The target, a FeoA family protein from Sediminispirochaeta: MKKTLSQYRQGDIVTITRLNGSGRLKNRLMELGFRRGETISIIRYAPLKDPVEILVAGCNVSLRVEEADMIEVEPAKDQYIHAAEGECAGSL

The starting design, a 91-residue minibinder: DKEKMKKLLKKLEEKYKKKYSPNSKVKLNLKKIKNDTFYLTFEVYSKKYKKNGAGGYYLAFEFDKNGNLLDKQIFPYIPSPDDPYYEYLLQ

Backbone model:
Amino acid sequence: MKKTLSQYRQGDIVTITRLNGSGRLKNRLMELGFRRGETISIIRYAPLKDPVEILVAGCNVSLRVEEADMIEVEPAKDQYIHAAEGECAGSL
Amino acid sequence: DKEKMKKLLKKLEEKYKKKYSPNSKVKLNLKKIKNDTFYLTFEVYSKKYKKNGAGGYYLAFEFDKNGNLLDKQIFPYIPSPDDPYYEYLLQ
Repeated sequence: MKKTLSQYRQGDIVTITRLNGSGRLKNRLMELGFRRGETISIIRYAPLKDPVEILVAGCNVSLRVEEADMIEVEPAKDQYIHAAEGECAGSL
Repeated sequence: DKEKMKKLLKKLEEKYKKKYSPNSKVKLNLKKIKNDTFYLTFEVYSKKYKKNGAGGYYLAFEFDKNGNLLDKQIFPYIPSPDDPYYEYLLQ
């Protein structure tokens, strides 16, 4: 069950099991709320699936496919209702 | 026919880079032809665009084989220090 975020579809809700990678990019993702146990809602994909927009920790962010491949996830069952629209302050 | 499409896609790439460059830094992310459809995606770094406290976004364009715009989407992006124009946003 080693699936990464990039292998899931729009509308899926998943839970982070492991954040791979190293260095500043990994640390940046952790600061944005990408932690084990955190729930990700997959909002939409660009054509050809790169980038992907997700909702995590109350924020809508977009990831390149290479970044999404660093995030191991599993299906989020029955624990969560899909979060409402992104509610980060700075929406323009 | 394929050569004409590649040439047109190159023109579209240059056109849209130019359109956004005066007020932003723009980097090509994806350029592809699939099933007579053109795909262009750019990373855009803008001091005026703020989403999640960050000045970055992706622009994803889709065109038909004649270069007509079919779709345009904006995806919020939070730049990292490894991005080529990160310093530009700090100014």

The site centred on the target's strands carrying Arg44, Glu53 and Asn60 to Ser62, flanked by the Ala46 to Pro51 loop, Arg64, and helical Arg24 and Leu32. The binder's fourth strand ran across it, with its Pro76 hydrogen-bonded backbone to backbone with target Ser62. All structures and binding changes here were computed, and none was measured in a lab.

The first mutant, Y58F with Y77F, was expected to help and became the working design. Each mutation removed a hydroxyl. On the binder's third strand, Phe58 kept the tyrosine's contacts with target Pro51, Ser62 and Arg64, while on the fourth, Phe77 settled against that serine, which Tyr77 had only grazed. Binder Asp83 also gained a salt bridge to target Arg64, though binder Asn29 let go of it.

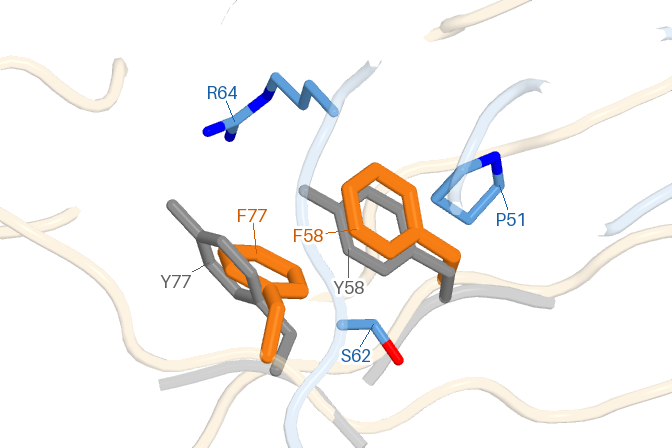
Y58F and Y77F beside target Pro51, Ser62 and Arg64, with old side chains gray, new ones orange and target residues blue. These views use one predicted model apiece and draw its polar contacts as dashes; a bond that most other predictions lack is treated as absent in the text.

N29Y with F75M was also expected to help, and took over as the working design. On the binder's first strand, Asn29 had scarcely reached target Asp50; the longer Tyr29 hydrogen-bonded to it and lay against both it and Arg64. Binder Met75 kept the phenylalanine's contacts with target Arg44, Ala46, Pro51 and Glu53, giving up Tyr45. The new contacts suggested the tyrosine mattered, but neither mutation was tested alone.

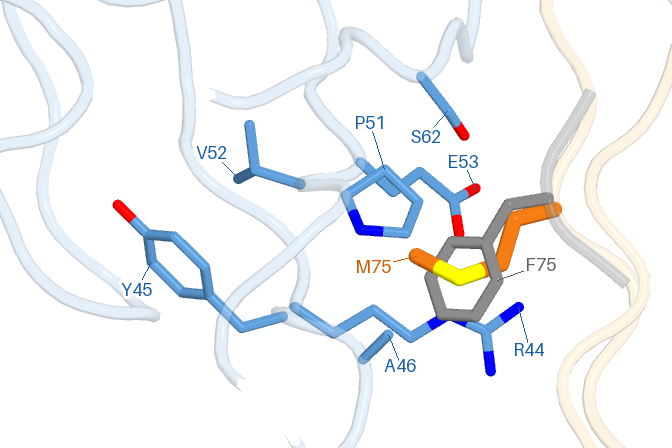
F75M among target Arg44, Tyr45, Ala46, Pro51 and Glu53.

For L30Y with F77L, little change was expected, and the working design stayed. Binder Tyr30 kept the leucine's contacts with target Leu48 and Asp50 and added a hydrogen bond to the latter's backbone. Binder Leu77 only brushed target Ser62, so a gain and a loss may have cancelled.

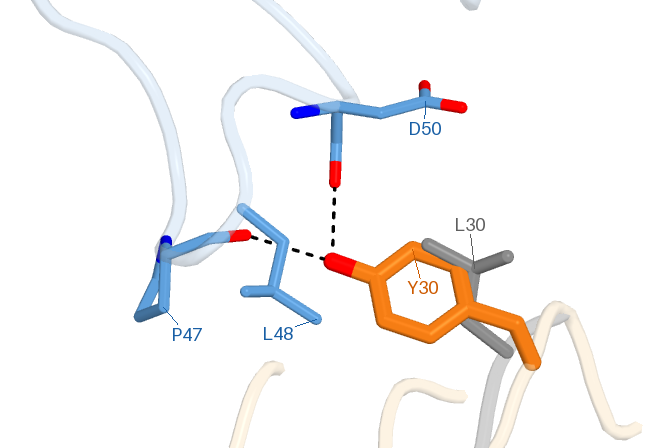
L30Y beside target Pro47, Leu48 and Asp50.

F58T with P76N was expected to hurt badly. Binder Thr58 hydrogen-bonded to target Ser62 but lost the ring's packing against that residue and Arg64. Binder Asn76 kept the backbone pairing and added a bond to the backbone of target Asn60. The new hydrogen bonds apparently could not replace a broad ring, a rigid proline, or both.

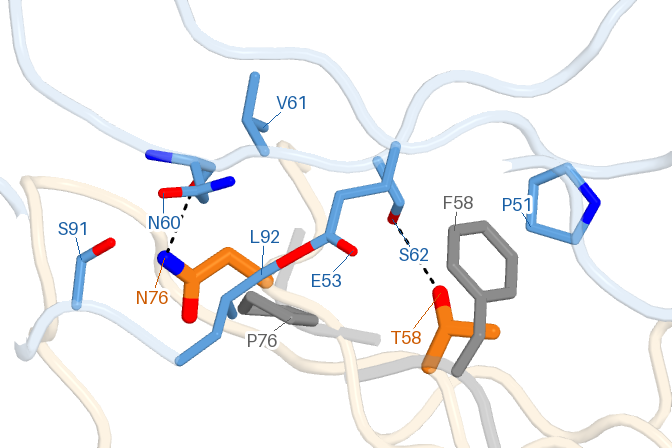
P76N and F58T near target Pro51, Asn60, Val61 and Ser62.

A large loss was likewise expected from F58L with Y86P. Binder Leu58, though hydrophobic, reached only target Pro51, and the binder shifted on the site. In the binder's second helix, Pro86 lost the tyrosine's contact with target Leu92 and may have disturbed the helix, so either mutation could have been responsible.

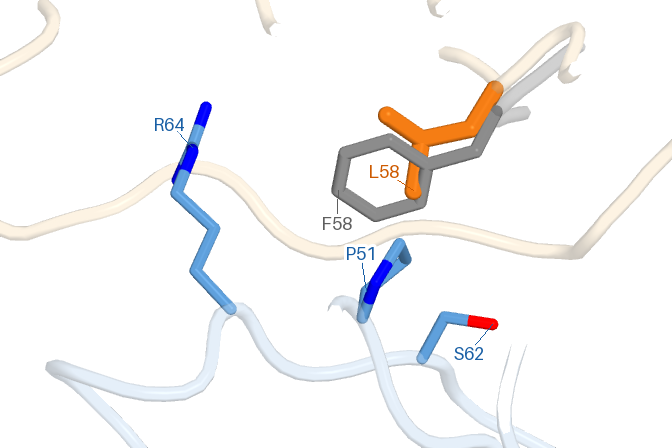
F58L beside target Pro51, Ser62 and Arg64.

I74Y with L89I was expected to make little difference. Binder position 74 held target Arg44 through its backbone, which tyrosine did just as isoleucine had. In the binder's second helix, Ile89 lost the leucine's contact with target Leu92 at no evident cost.

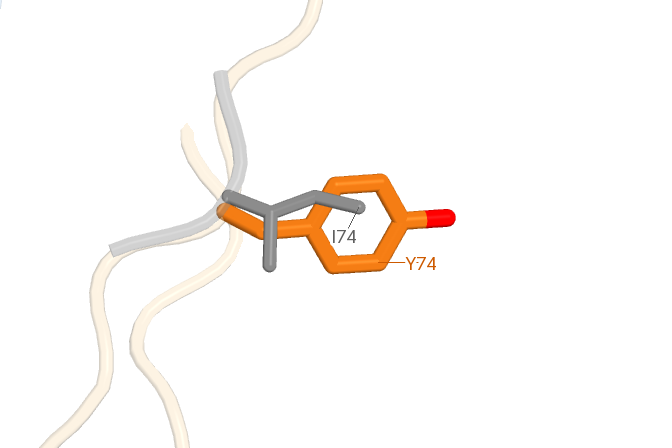
I74Y, with no target residue close enough to be drawn.

L30F with F58H was expected to hurt. Binder Phe30 kept target Asp50 but lost Leu48. Binder His58, like threonine before it, stayed on target Pro51 and traded packing against Ser62 and Arg64 for a hydrogen bond to the serine. A smaller, more polar ring seemed a poor substitute for phenylalanine.

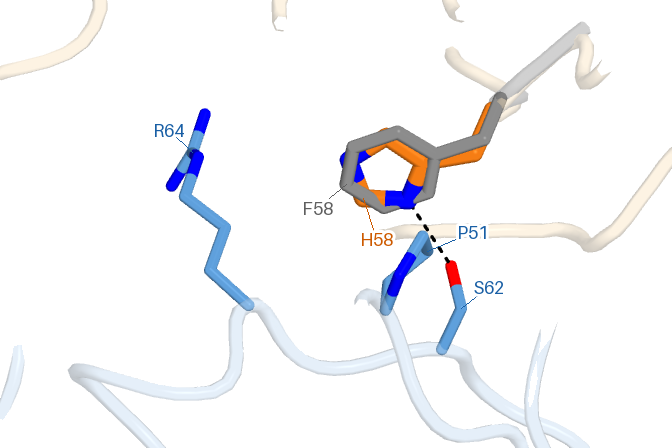
F58H beside target Pro51, Ser62 and Arg64.

The expected effect of T41S with I78F was roughly neutral. On the binder's second strand, Thr41 had only skimmed target Pro51, leaving serine little to lose. In the loop after the fourth strand, Phe78 kept the isoleucine's contacts with target Leu32 and Val61 and extended to Cys88, but hydrogen bonds to target Asn60 and Arg44 disappeared elsewhere.

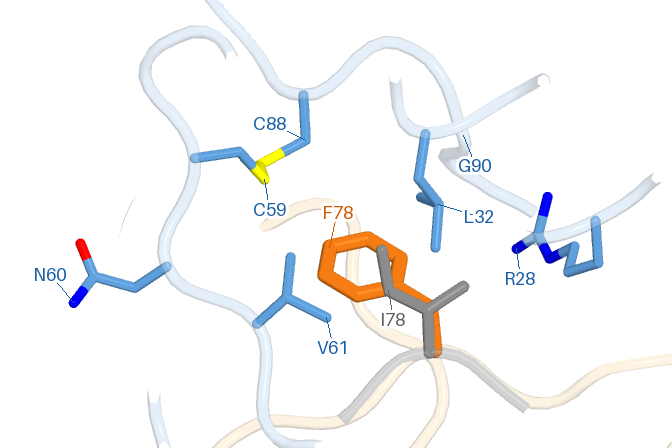
I78F near target Leu32, Val61 and Cys88.

M75D with D83A was expected to hurt severely. No reliable binding arrangement emerged, so only the old contacts offered clues. Aspartate put a short, charged group where binder Met75 had lain against target Ala46, Pro51 and the acidic Glu53. Alanine, meanwhile, removed the carboxylate that had paired binder Asp83 with target Arg64.

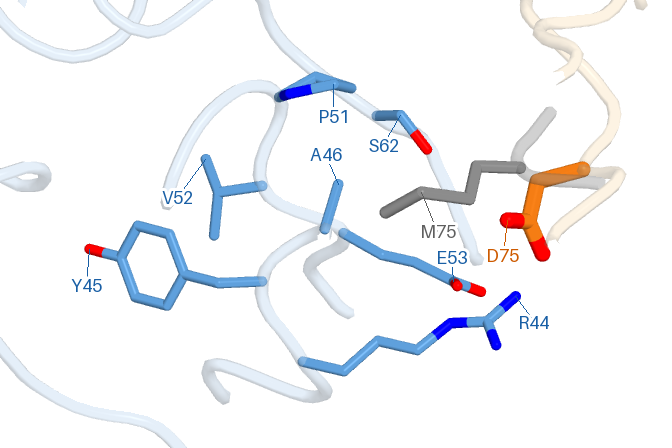
M75D laid onto the earlier design's pose, near target Arg44, Ala46, Pro51 and Glu53.

Next came M75V with P76L, expected to hurt heavily. Binder Val75 touched target Glu53 and Ser62 but lost Arg44, Ala46 and Pro51, probably for lack of reach. Binder Leu76 kept the backbone pairing and met target Val61, yet the binder moved and its Ile74 lost the bond to target Arg44.

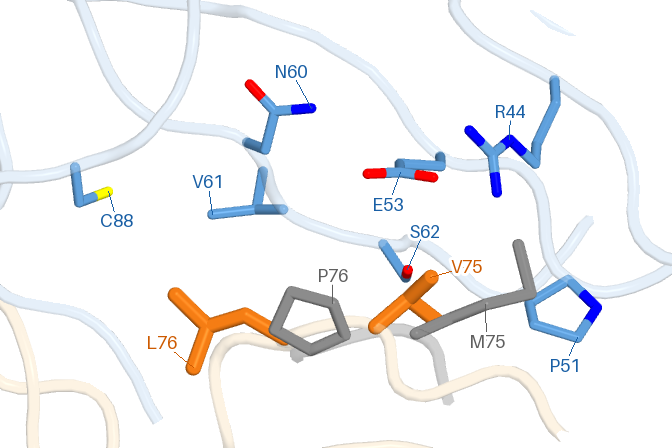
M75V and P76L near target Arg44, Pro51, Glu53, Val61 and Ser62.

K32R with P81E was expected to leave binding much as it was. On the binder's first strand, Arg32 rested on target Leu48 as the lysine had. Binder Glu81 kept the proline's contact with target Arg24 and added a salt bridge, perhaps worth little in a loop open to water.

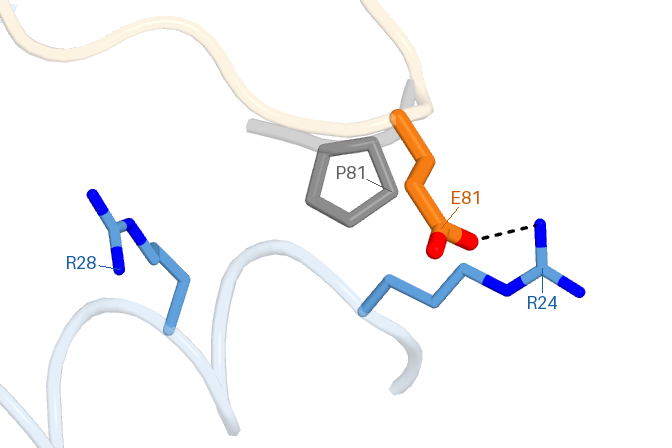
P81E beside target Arg24 and Arg28.

L30K with F77D was expected to hurt greatly, and the binder could not be placed with confidence. Both mutations put charges where hydrophobic side chains had been: binder Leu30 against target Leu48 and Asp50, and binder Phe77 against target Ser62. Shielding a charge from water is costly, which may explain the result.

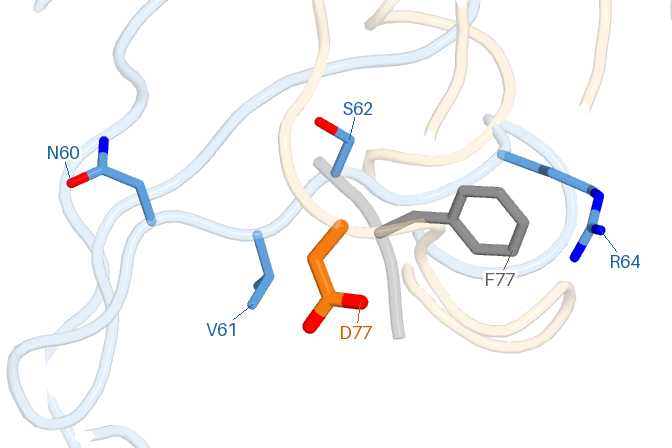
F77D laid onto the earlier design's pose, near target Val61, Ser62 and Arg64.

F58Y with M75E was also expected to hurt badly, with no dependable model of the complex. Tyrosine at binder position 58 had made the same contacts as phenylalanine in the starting design, so suspicion fell on binder Glu75. It had roughly methionine's length but, like aspartate, would bring a negative charge close to target Glu53.

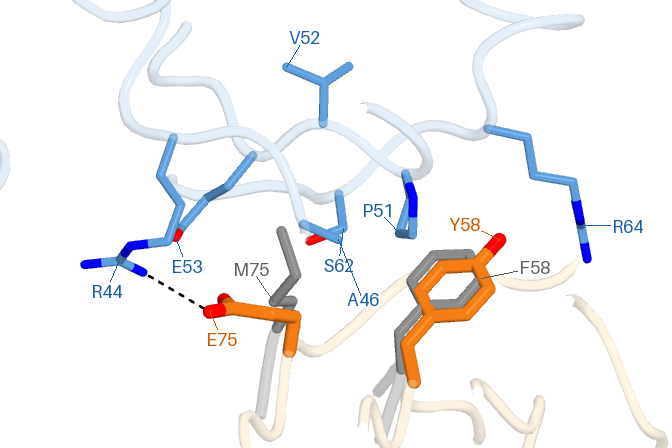
M75E and F58Y near target Arg44, Pro51, Glu53, Ser62 and Arg64.

No real change was expected from N52L with P76D. In a binder loop, Leu52 gave up the asparagine's contacts with target Asn60 and Cys88. Binder Asp76 preserved the backbone bonds to target Ser62. Proline thus appeared replaceable, which pointed toward positions 58 and 75 in the earlier mutants that had changed it.

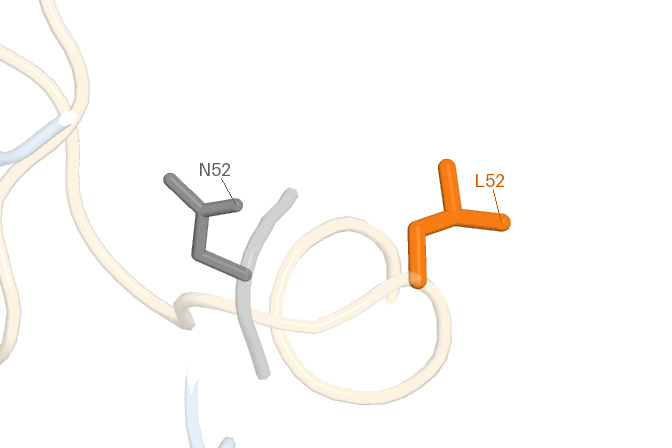
N52L, with the old binder laid onto the new pose and no target residue close enough to be drawn.

Y29L with I78V was expected to hurt sharply. Binder Leu29 still touched target Arg64 but lost both the hydrogen bond and the packing with Asp50. Binder Val78, a carbon smaller than isoleucine, kept target Leu32 but lost Val61. Both positions lost reach, and their shares of the damage could not be separated.

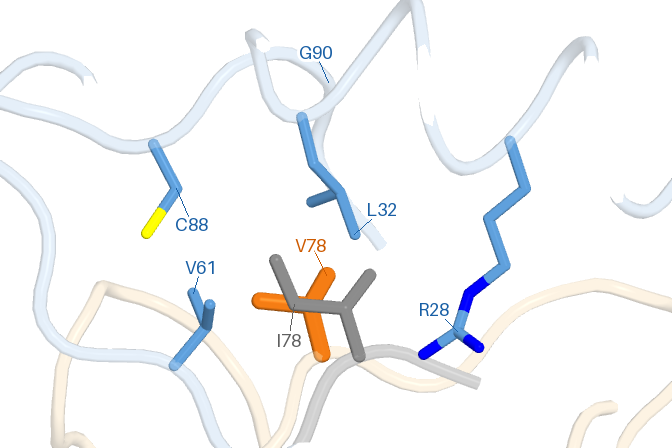
I78V near target Leu32 and Val61.

I78Y with Y88W was expected to help, and this mutant became the working design. Binder Tyr78 kept target Leu32 and Val61 and stretched to Cys88 and Gly90, the latter beyond what phenylalanine had reached. Binder position 88, in the second helix, had no stable target contact before or after. That made the tyrosine the likelier source of the gain, though an indirect effect of tryptophan remained possible.

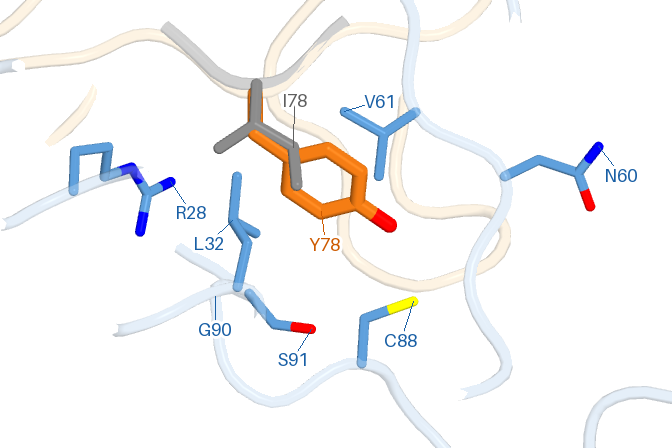
I78Y among target Leu32, Val61, Cys88 and Gly90.

K27R with L30S was expected to be about neutral. On the binder's first strand, Arg27 came near the like-charged target Arg64, where the lysine had made no lasting contact. Binder Ser30 lost the leucine's packing on target Asp50 and only grazed Leu48, suggesting that position 30 contributed little.

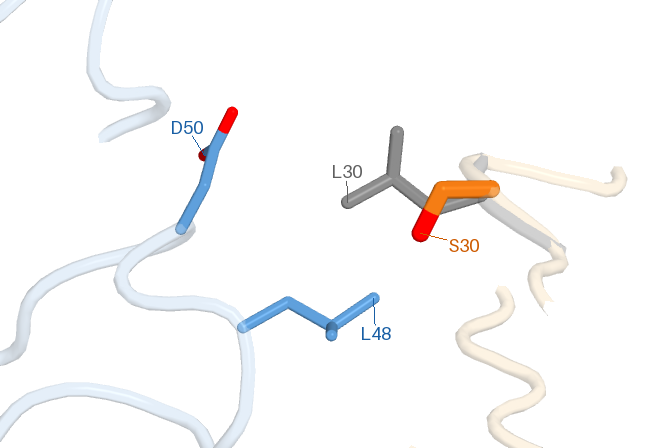
L30S beside target Leu48 and Asp50.

D71N with I74T, both on the binder's fourth strand, was expected to change little. Binder Asn71 brushed target Pro47, where the aspartate had made no consistent contact. Binder Thr74 lost the backbone bond to target Arg44, which seemed dispensable here.

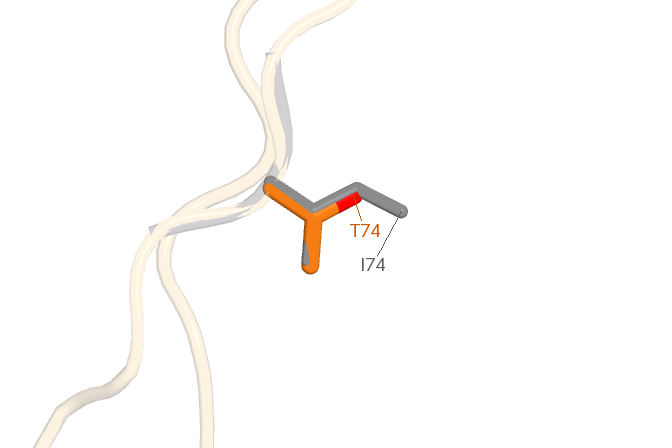
I74T, with no target residue close enough to be drawn.

The best design overall carried N29Y, Y58F, F75M, Y77F, I78Y and Y88W. It had a confidently modelled interface and was predicted to bind far better than the starting design.

Its sequence: DKEKMKKLLKKLEEKYKKKYSPNSKVKLYLKKIKNDTFYLTFEVYSKKYKKNGAGGYFLAFEFDKNGNLLDKQIMPFYPSPDDPYYEWLLQ

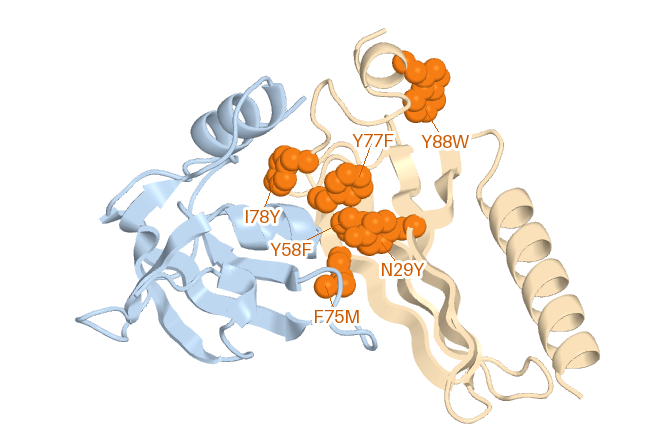
The whole final complex, with the target pale blue, the binder pale orange and side chains that differ from the start as orange spheres.

Because mutations came in pairs, the lessons for single positions were inferences. The predictions favored a binder strand paired with target Ser62 through the backbone at position 76, surrounded by large, uncharged side chains. On the binder, that meant phenylalanine at 58 over target Pro51, Ser62 and Arg64; a long nonpolar residue such as methionine at 75 across target Arg44, Ala46 and Pro51; and phenylalanine at 77, where leucine was tolerated. They also favored tyrosine at 29, bonding to target Asp50, and at 78, spanning target Leu32 to Gly90, with binder Asp83 retained opposite target Arg64. Binder positions 30, 32, 52, 74 and 81 accepted substitutions, though added polar contacts brought no clear gain. The predictions argued against smaller side chains at binder positions 29, 58, 75 and 78, and against acidic ones at 75 and probably 77.